Substitutions in a nanobody designed against peptide deformylase

The target was peptide deformylase from Katanobacteria: MIRKILTGNNKILRTPSKEVVFPLSKEAKESLEDLLETVKTQKDPEGQGLAAPQIGKSLGIFVMQKDKVYREAINPKIIKKSKETNFFTLGKDKCILEGCLSVPDVYGELERPYKVEVTYFDKRGKEIKETLEGMASICFQHEFDHLEGVLFIDKVLEQGGKLFEIEGENWKEIIL

The starting nanobody, numbered sequentially rather than by an antibody scheme, was: EVQLVESGGGLVQAGGSLRLSCVASGISLNSPLLAWYRQPPGNERDWVATIFREYDTYADSVKGRFTVSRDNAKNTLYLQMNSLEPEDTATYYCWDYDHNIWGQGTLVTVSS

Structure prediction before any mutation:
Amino acid sequence: MIRKILTGNNKILRTPSKEVVFPLSKEAKESLEDLLETVKTQKDPEGQGLAAPQIGKSLGIFVMQKDKVYREAINPKIIKKSKETNFFTLGKDKCILEGCLSVPDVYGELERPYKVEVTYFDKRGKEIKETLEGMASICFQHEFDHLEGVLFIDKVLEQGGKLFEIEGENWKEIIL
Amino acid sequence: EVQLVESGGGLVQAGGSLRLSCVASGISLNSPLLAWYRQPPGNERDWVATIFREYDTYADSVKGRFTVSRDNAKNTLYLQMNSLEPEDTATYYCWDYDHNIWGQGTLVTVSS
């Protein structure tokens, strides 16, 4: 089912999600399907990821695109974060601005660890351990934050980064 | 004349609560970005909380303890501070992005 994406002061967006128990409940299975169907409807730009809280489900689940394929991440954890950030590694001006389906028409400059070591489970309950870097690392951290009730604008504002608002084809910079 | 005036600061024991107010005159507090900052003694100004459009955002150090809100009828921005800690001691300022104006600050002192 394609779901409405929550925005604004929605409480579920701001509440840490619950850990999922295996074997997957009916709700968890349906949430995975709904996340995939919902994120795939996003065009211009393509949806890079979607977390369960964004569709009103307090579950430790997200989906994200990696190598043009959507993958499920259940009960994700970040084990290590690199000292080097995207700003340091790529140069601030070359980093992609973060955006979020739950914060429409807003983008931000956000410094994050460039590389992360993560664990998560797939839908069959197999544990996956991997190291992500670059865009995949940024996307994983973004979706992981949703499971903690954190929006990317929280982190942009805390580090004093730039926010941009889009009105039609026009961009308005907010300098903090 | 356009100004922001903070009030509600004072001396409070650790674990206590205070509610700060920031009243605007000469403008309406309907800006898409309104914020609270604080300056601890001898330190730089730190971000505390922001209302950005319909989103309430908080620094990690105050999340769960502080609540930002606005009352358009009273033209006032609020900061409810609960479970205060000595580290919260600072001068608190409100800020309106659209008009780029700051209040003059209100001092909060949290005793151990």

Every structure and effect described here came from computational prediction of the interface, not from measurement.

Trial 1 made Y55→R in the binder's CDR2 and was predicted to be deleterious. Y55 had packed against target T7, G8, V103, L151 and I153 and hydrogen-bonded to the backbone of G8 and S102. The arginine variant could not be placed reliably, perhaps because a flexible, charged side chain suited this largely nonpolar site poorly. The starting design remained the template, meaning the best design so far and the basis for the next trial.

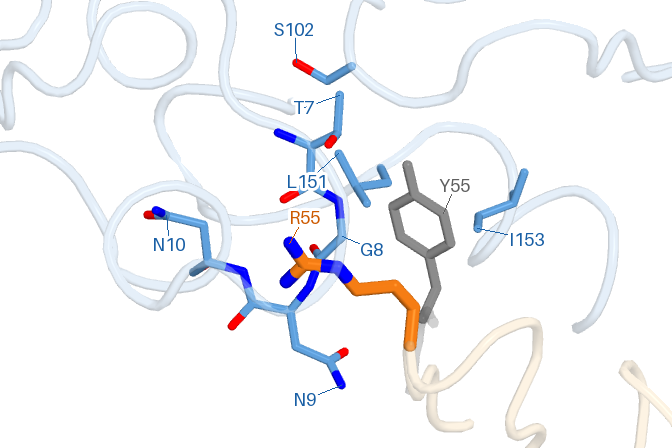
Y55→R laid onto the template's pose, with the old side chain gray, the new one orange, and target residues including G8, S102 and I153 blue. In every panel, a dashed line is a polar contact in that particular model; the text counts only contacts that most of the models share.

Trial 2 combined T50→E and A59→N in CDR2, and the variant was expected to be a weaker binder. T50 had rested on target L157, while A59 had only grazed target E158. No dependable model of the new contacts emerged. A carboxylate beside leucine was a plausible cost, although neither substitution was tested separately.

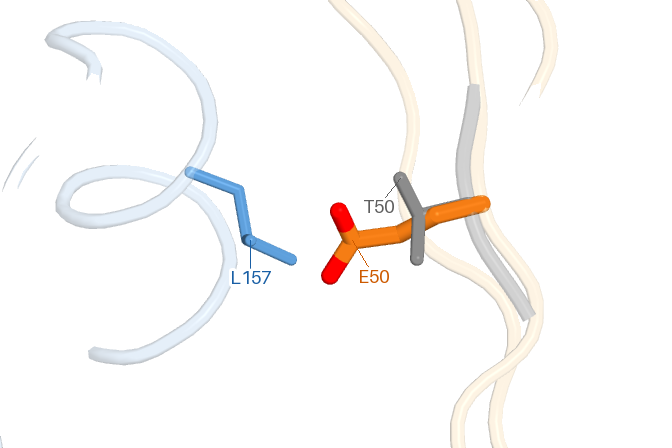
T50→E overlaid on the template's pose, beside target L157.

In trial 3, the CDR2 pair R53→K and Y55→F was predicted to be neutral. Lysine preserved the salt bridge to target E165 and added packing against target V106. Phenylalanine kept most of the tyrosine's packing but lost contact with target T7 and, lacking a hydroxyl, the hydrogen bonds to G8 and S102. A gain may have offset a loss, and the template stayed unchanged.

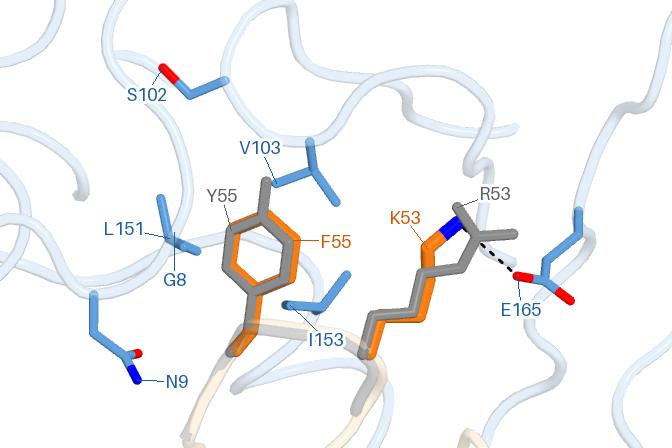
R53→K and Y55→F, with target residues including G8, S102, V103 and E165.

Trial 4 changed CDR3 with Y97→D and D98→V, giving what was expected to be a weaker binder. Y97 had lain against target I174 and hydrogen-bonded to the backbone of E173, whereas D98 had made only marginal contact with target K172. The variant's placement was uncertain. Moving the negative charge away from a lysine and toward an isoleucine may have been unfavorable.

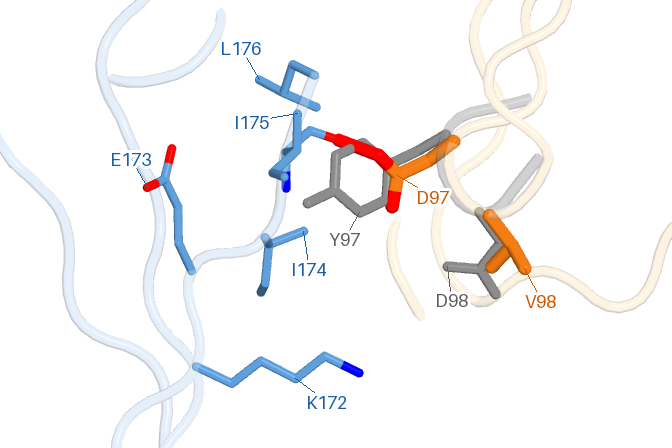
Y97→D and D98→V alongside target residues K172 through L176.

T50→W and Y97→M, made together in trial 5, were predicted to be deleterious. They altered the residues touching target L157 and I174, respectively, and left no trustworthy bound arrangement. Both new side chains were hydrophobic, so shape may have been the difficulty: tryptophan needs far more room than threonine, and methionine lacks a flat ring.

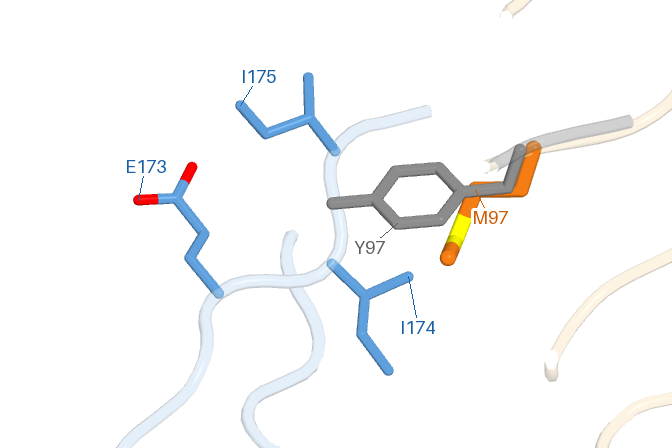
Y97→M beside target E173, I174 and I175.

Trial 6 tested T50→D with Y97→I, and this variant too was expected to be a weaker binder. Its model was too uncertain to show what replaced the contacts with target L157, E173 and I174. As in trial 2, an acid beside L157 was a possible cause, but its effect could not be separated from that of the accompanying substitution.

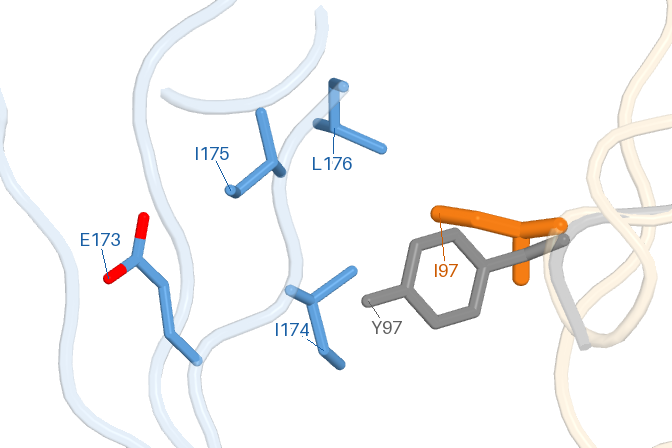
Y97→I superimposed on the template's pose, with target residues E173 through L176.

Trial 7 made the single CDR2 substitution F52→Y, which was predicted to be beneficial. The ring still packed against target V106, L163, E165 and I174, and the residue now also hydrogen-bonded to E165. Elsewhere, binder Y97 lost its bond to the backbone of target E173. Offering the glutamate a hydroxyl while preserving the packing probably accounted for the gain. This variant became the template.

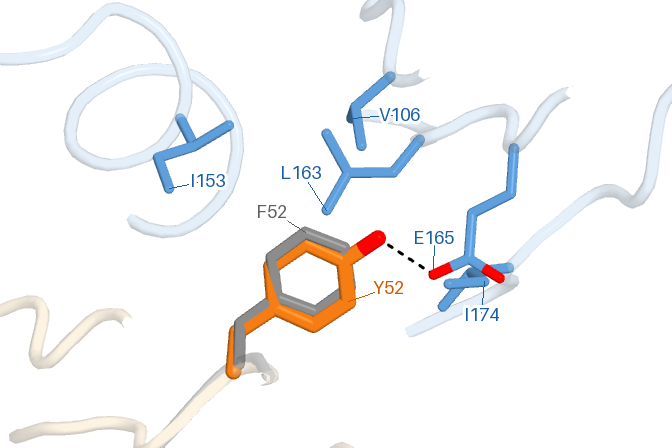
F52→Y among target V106, I153, L163, E165 and I174.

Trial 8 paired L33→Y in CDR1 with Y55→F, and the result was expected to be a much weaker binder than the new template. L33 had touched target L176, and Y55 had bonded to the backbone of target G8 and S102. The complex could not be modelled with confidence. Extra bulk at position 33 may have compounded the loss of the hydroxyl at 55.

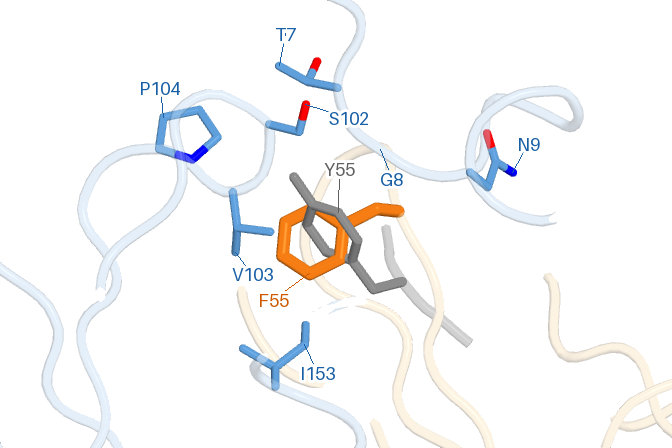
Y55→F in the double variant, with target residues including G8, S102, V103 and P104.

Y55→F alone, in trial 9, was predicted to be deleterious. The ring kept its contacts with target G8, V103, L151 and I153, but the hydrogen bonds to G8 and S102 disappeared, as did one that binder Y97 made to the backbone of target I175 in this template. The hydroxyl therefore appeared to matter. The milder loss than in trial 8 also suggested that L33→Y had done additional harm there.

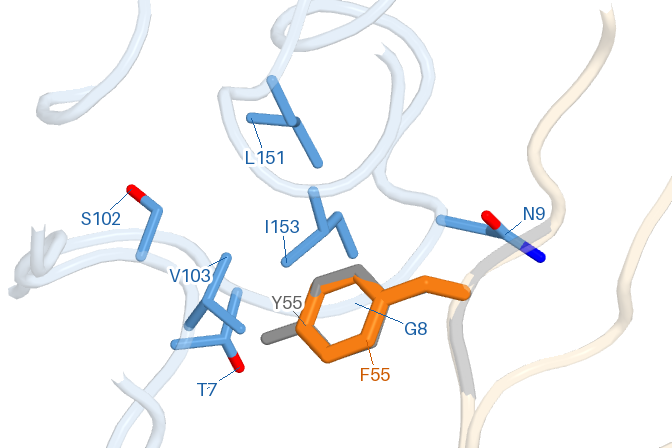
Y55→F alone, with target residues including G8, S102, L151 and I153.

Trial 10 introduced Y52→T and Y55→S, a combination predicted to be strongly deleterious. Between them, the tyrosines had covered much of the target's nonpolar surface, including V103, V106, I153 and L163, and had supplied hydrogen bonds as well. No reliable pose was found. The short replacements retained hydroxyl groups but probably could neither reach the same partners nor fill the vacated space.

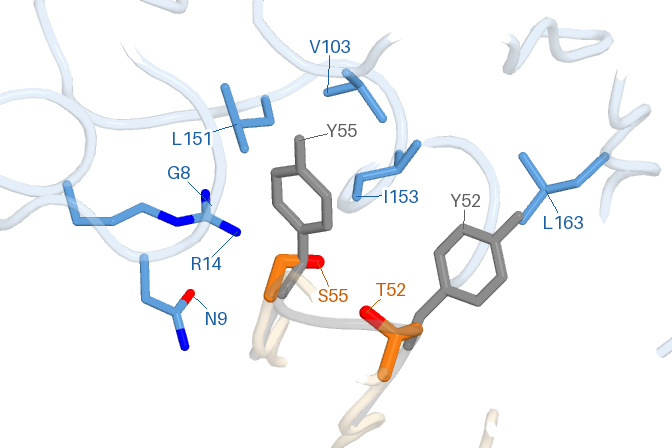
Y52→T and Y55→S laid onto the template's pose, with target residues including G8, V103, I153 and L163.

With R53→W, the variant in trial 11 was expected to be a far weaker binder. In this template R53 had hydrogen-bonded to the backbone of target P104, and the tryptophan's contacts could not be established. A rigid, bulky ring was presumably a poor replacement for a flexible, positive side chain near target E165.

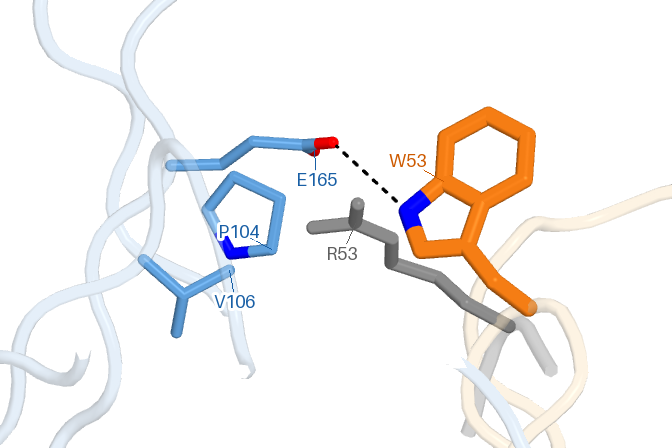
R53→W beside target P104, V106 and E165.

Trial 12 brought together R53→K and T57→V in CDR2 and was predicted to be beneficial. In place of the arginine's bond to target P104, lysine formed a salt bridge with E165 and packed against both V106 and E165. Valine touched target I153, D154 and L157 just as threonine had, with a methyl replacing the hydroxyl, which may have suited the two aliphatic neighbors. Either substitution could have produced the gain, and both joined Y52 in the template.

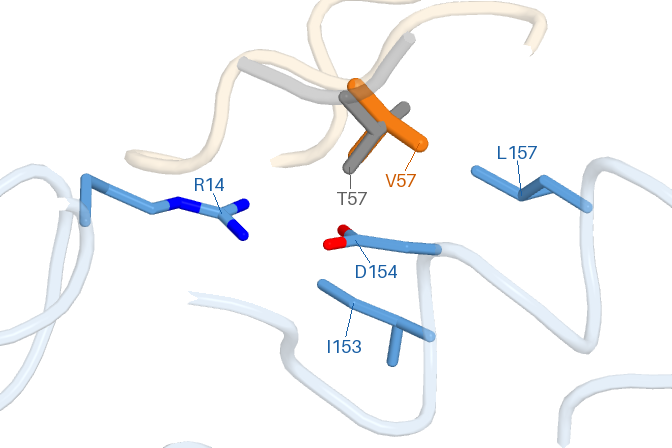
T57→V with target R14, I153, D154 and L157.

Trial 13 combined Y52→L with Y97→S, yielding a design expected to be a much stronger binder. Position 52 gave up its contacts with target V106, L163 and E165, hydrogen bond included, and packed against I153 instead. S97 kept the bond to the backbone of target I175 but no longer covered I174, which was now met by binder P32 and L33. Binder Y55 regained contact with target T7, while L33 left target L176 and K53 stopped packing against target E165.

The smaller side chains may have let the loops settle differently against the target, although this exchange of contacts did not clearly explain so large a gain. Neither substitution was isolated, and both were carried into the template.

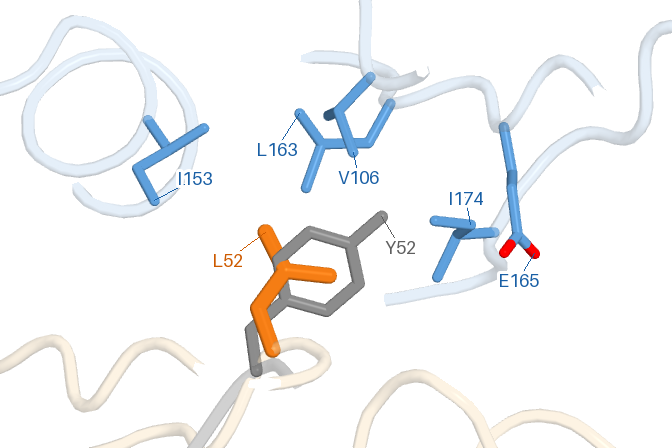
Y52→L among target V106, I153, L163, E165 and I174.

In trial 14, T50→I and Y55→G were predicted to be strongly deleterious. T50 had still rested on target L157, and Y55 had occupied the site formed by target T7, G8, V103, L151 and I153. The variant had no well-defined placement. Glycine removed both the ring and its hydroxyl, a likely cause given the earlier results at 55, so little could be concluded about isoleucine at 50.

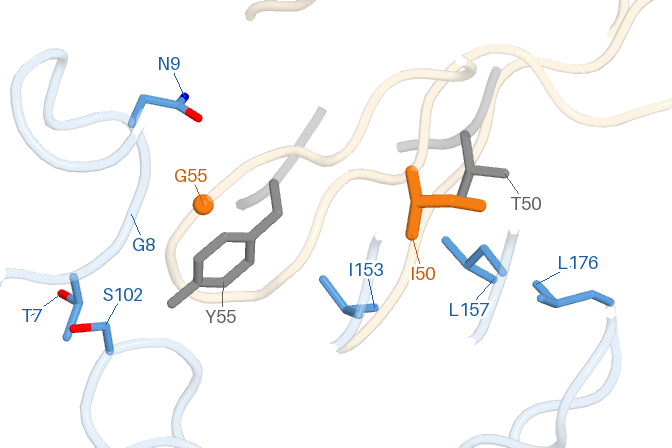
T50→I and Y55→G, with target residues including G8, S102, I153 and L157.

Trial 15 made D98→I in CDR3, and the variant was expected to be a much weaker binder. Although peripheral in the starting design, D98 formed a salt bridge with target K172 in this template. Isoleucine could not supply that charge pairing, which was the simplest explanation, though the new model was too unreliable to confirm it.

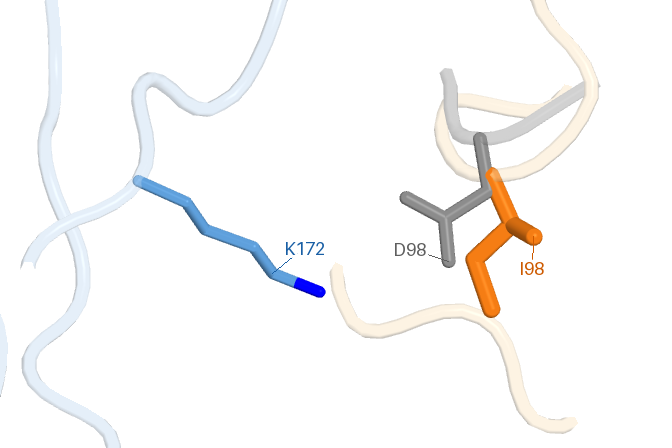
D98→I beside target K172.

The CDR1 substitution L33→T, in trial 16, was predicted to be deleterious. Leucine had packed against target I174, whereas threonine touched L176 and hydrogen-bonded to the backbone of I175. Binder P32 also lost contact with I174, and binder W95 lost its own bond to I175. Meanwhile, binder L52 shifted from target I153 to I174, and D60 gained packing against target E158. The new contacts apparently did not compensate for those they displaced.

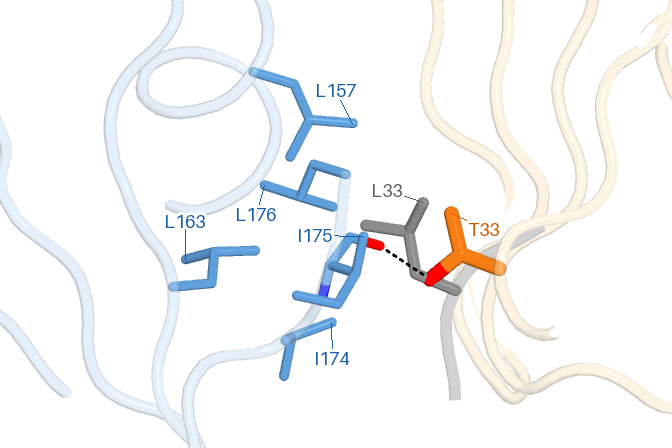
L33→T with target L157, L163, I174, I175 and L176.

Trial 17 paired D56→S in CDR2 with S97→V in CDR3, producing what was expected to be a far weaker binder. D56 had held target N9 through packing and hydrogen bonds, and S97 had bonded to the backbone of target I175. No credible bound structure was obtained. Serine may have been too short to replace aspartate, and valine had no hydroxyl to offer, but their separate effects were unknown.

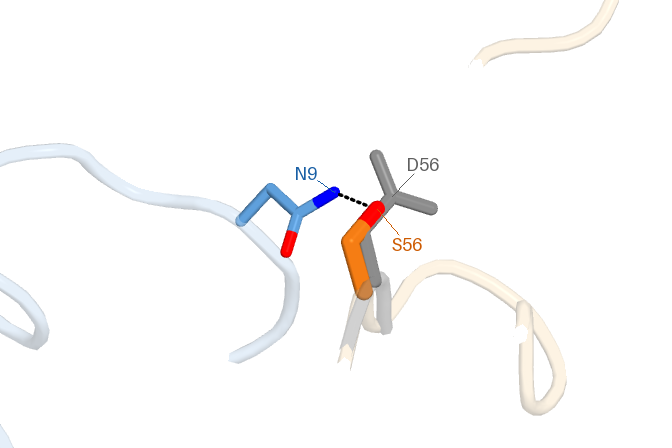
D56→S beside target N9.

The best design overall was the template from trial 13, which was expected to be a much stronger binder than the starting nanobody and had a confidently modelled interface. It carried F52→L (by way of tyrosine), R53→K, T57→V and Y97→S.

Its sequence was: EVQLVESGGGLVQAGGSLRLSCVASGISLNSPLLAWYRQPPGNERDWVATILKEYDVYADSVKGRFTVSRDNAKNTLYLQMNSLEPEDTATYYCWDSDHNIWGQGTLVTVSS

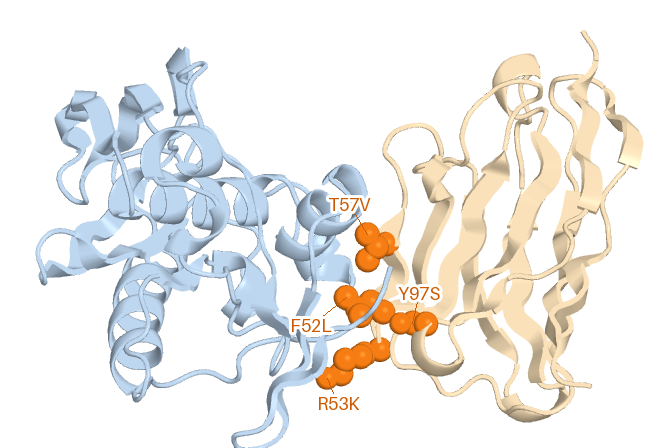
The whole final complex, with the target pale blue, the binder pale orange, and side chains that differ from the start shown as orange spheres.

Taken together, the predictions favored an interface centered on the binder's CDR2. Tyrosine was preferred at 55, with its ring against target V103, L151 and I153 and its hydroxyl available to the backbone of G8 and S102. Around it, the best design had a flexible positive residue at 53 for target E165, aspartate at 56 for N9, and aliphatic residues at 52 and 57 against I153. Binder T50 and framework W47 covered target L157, although W47 was never varied. An aromatic ring at 52 was not required: tyrosine improved on phenylalanine, yet leucine did better still when paired with serine at 97.

Along the target's C-terminal stretch, the predictions favored nonpolar packing on I174 from binder P32 and L33, hydrogen bonds to the I175 backbone from binder W95 and a small polar residue at 97, and an acid at 98 facing K172. Single substitutions argued against phenylalanine or arginine at 55, tryptophan at 53, threonine at 33 and isoleucine at 98. With less certainty, because they came only in pairs, the predictions also disfavored acidic or bulkier residues at 50, tyrosine at 33, very small residues at 55, and serine at 56 together with valine at 97.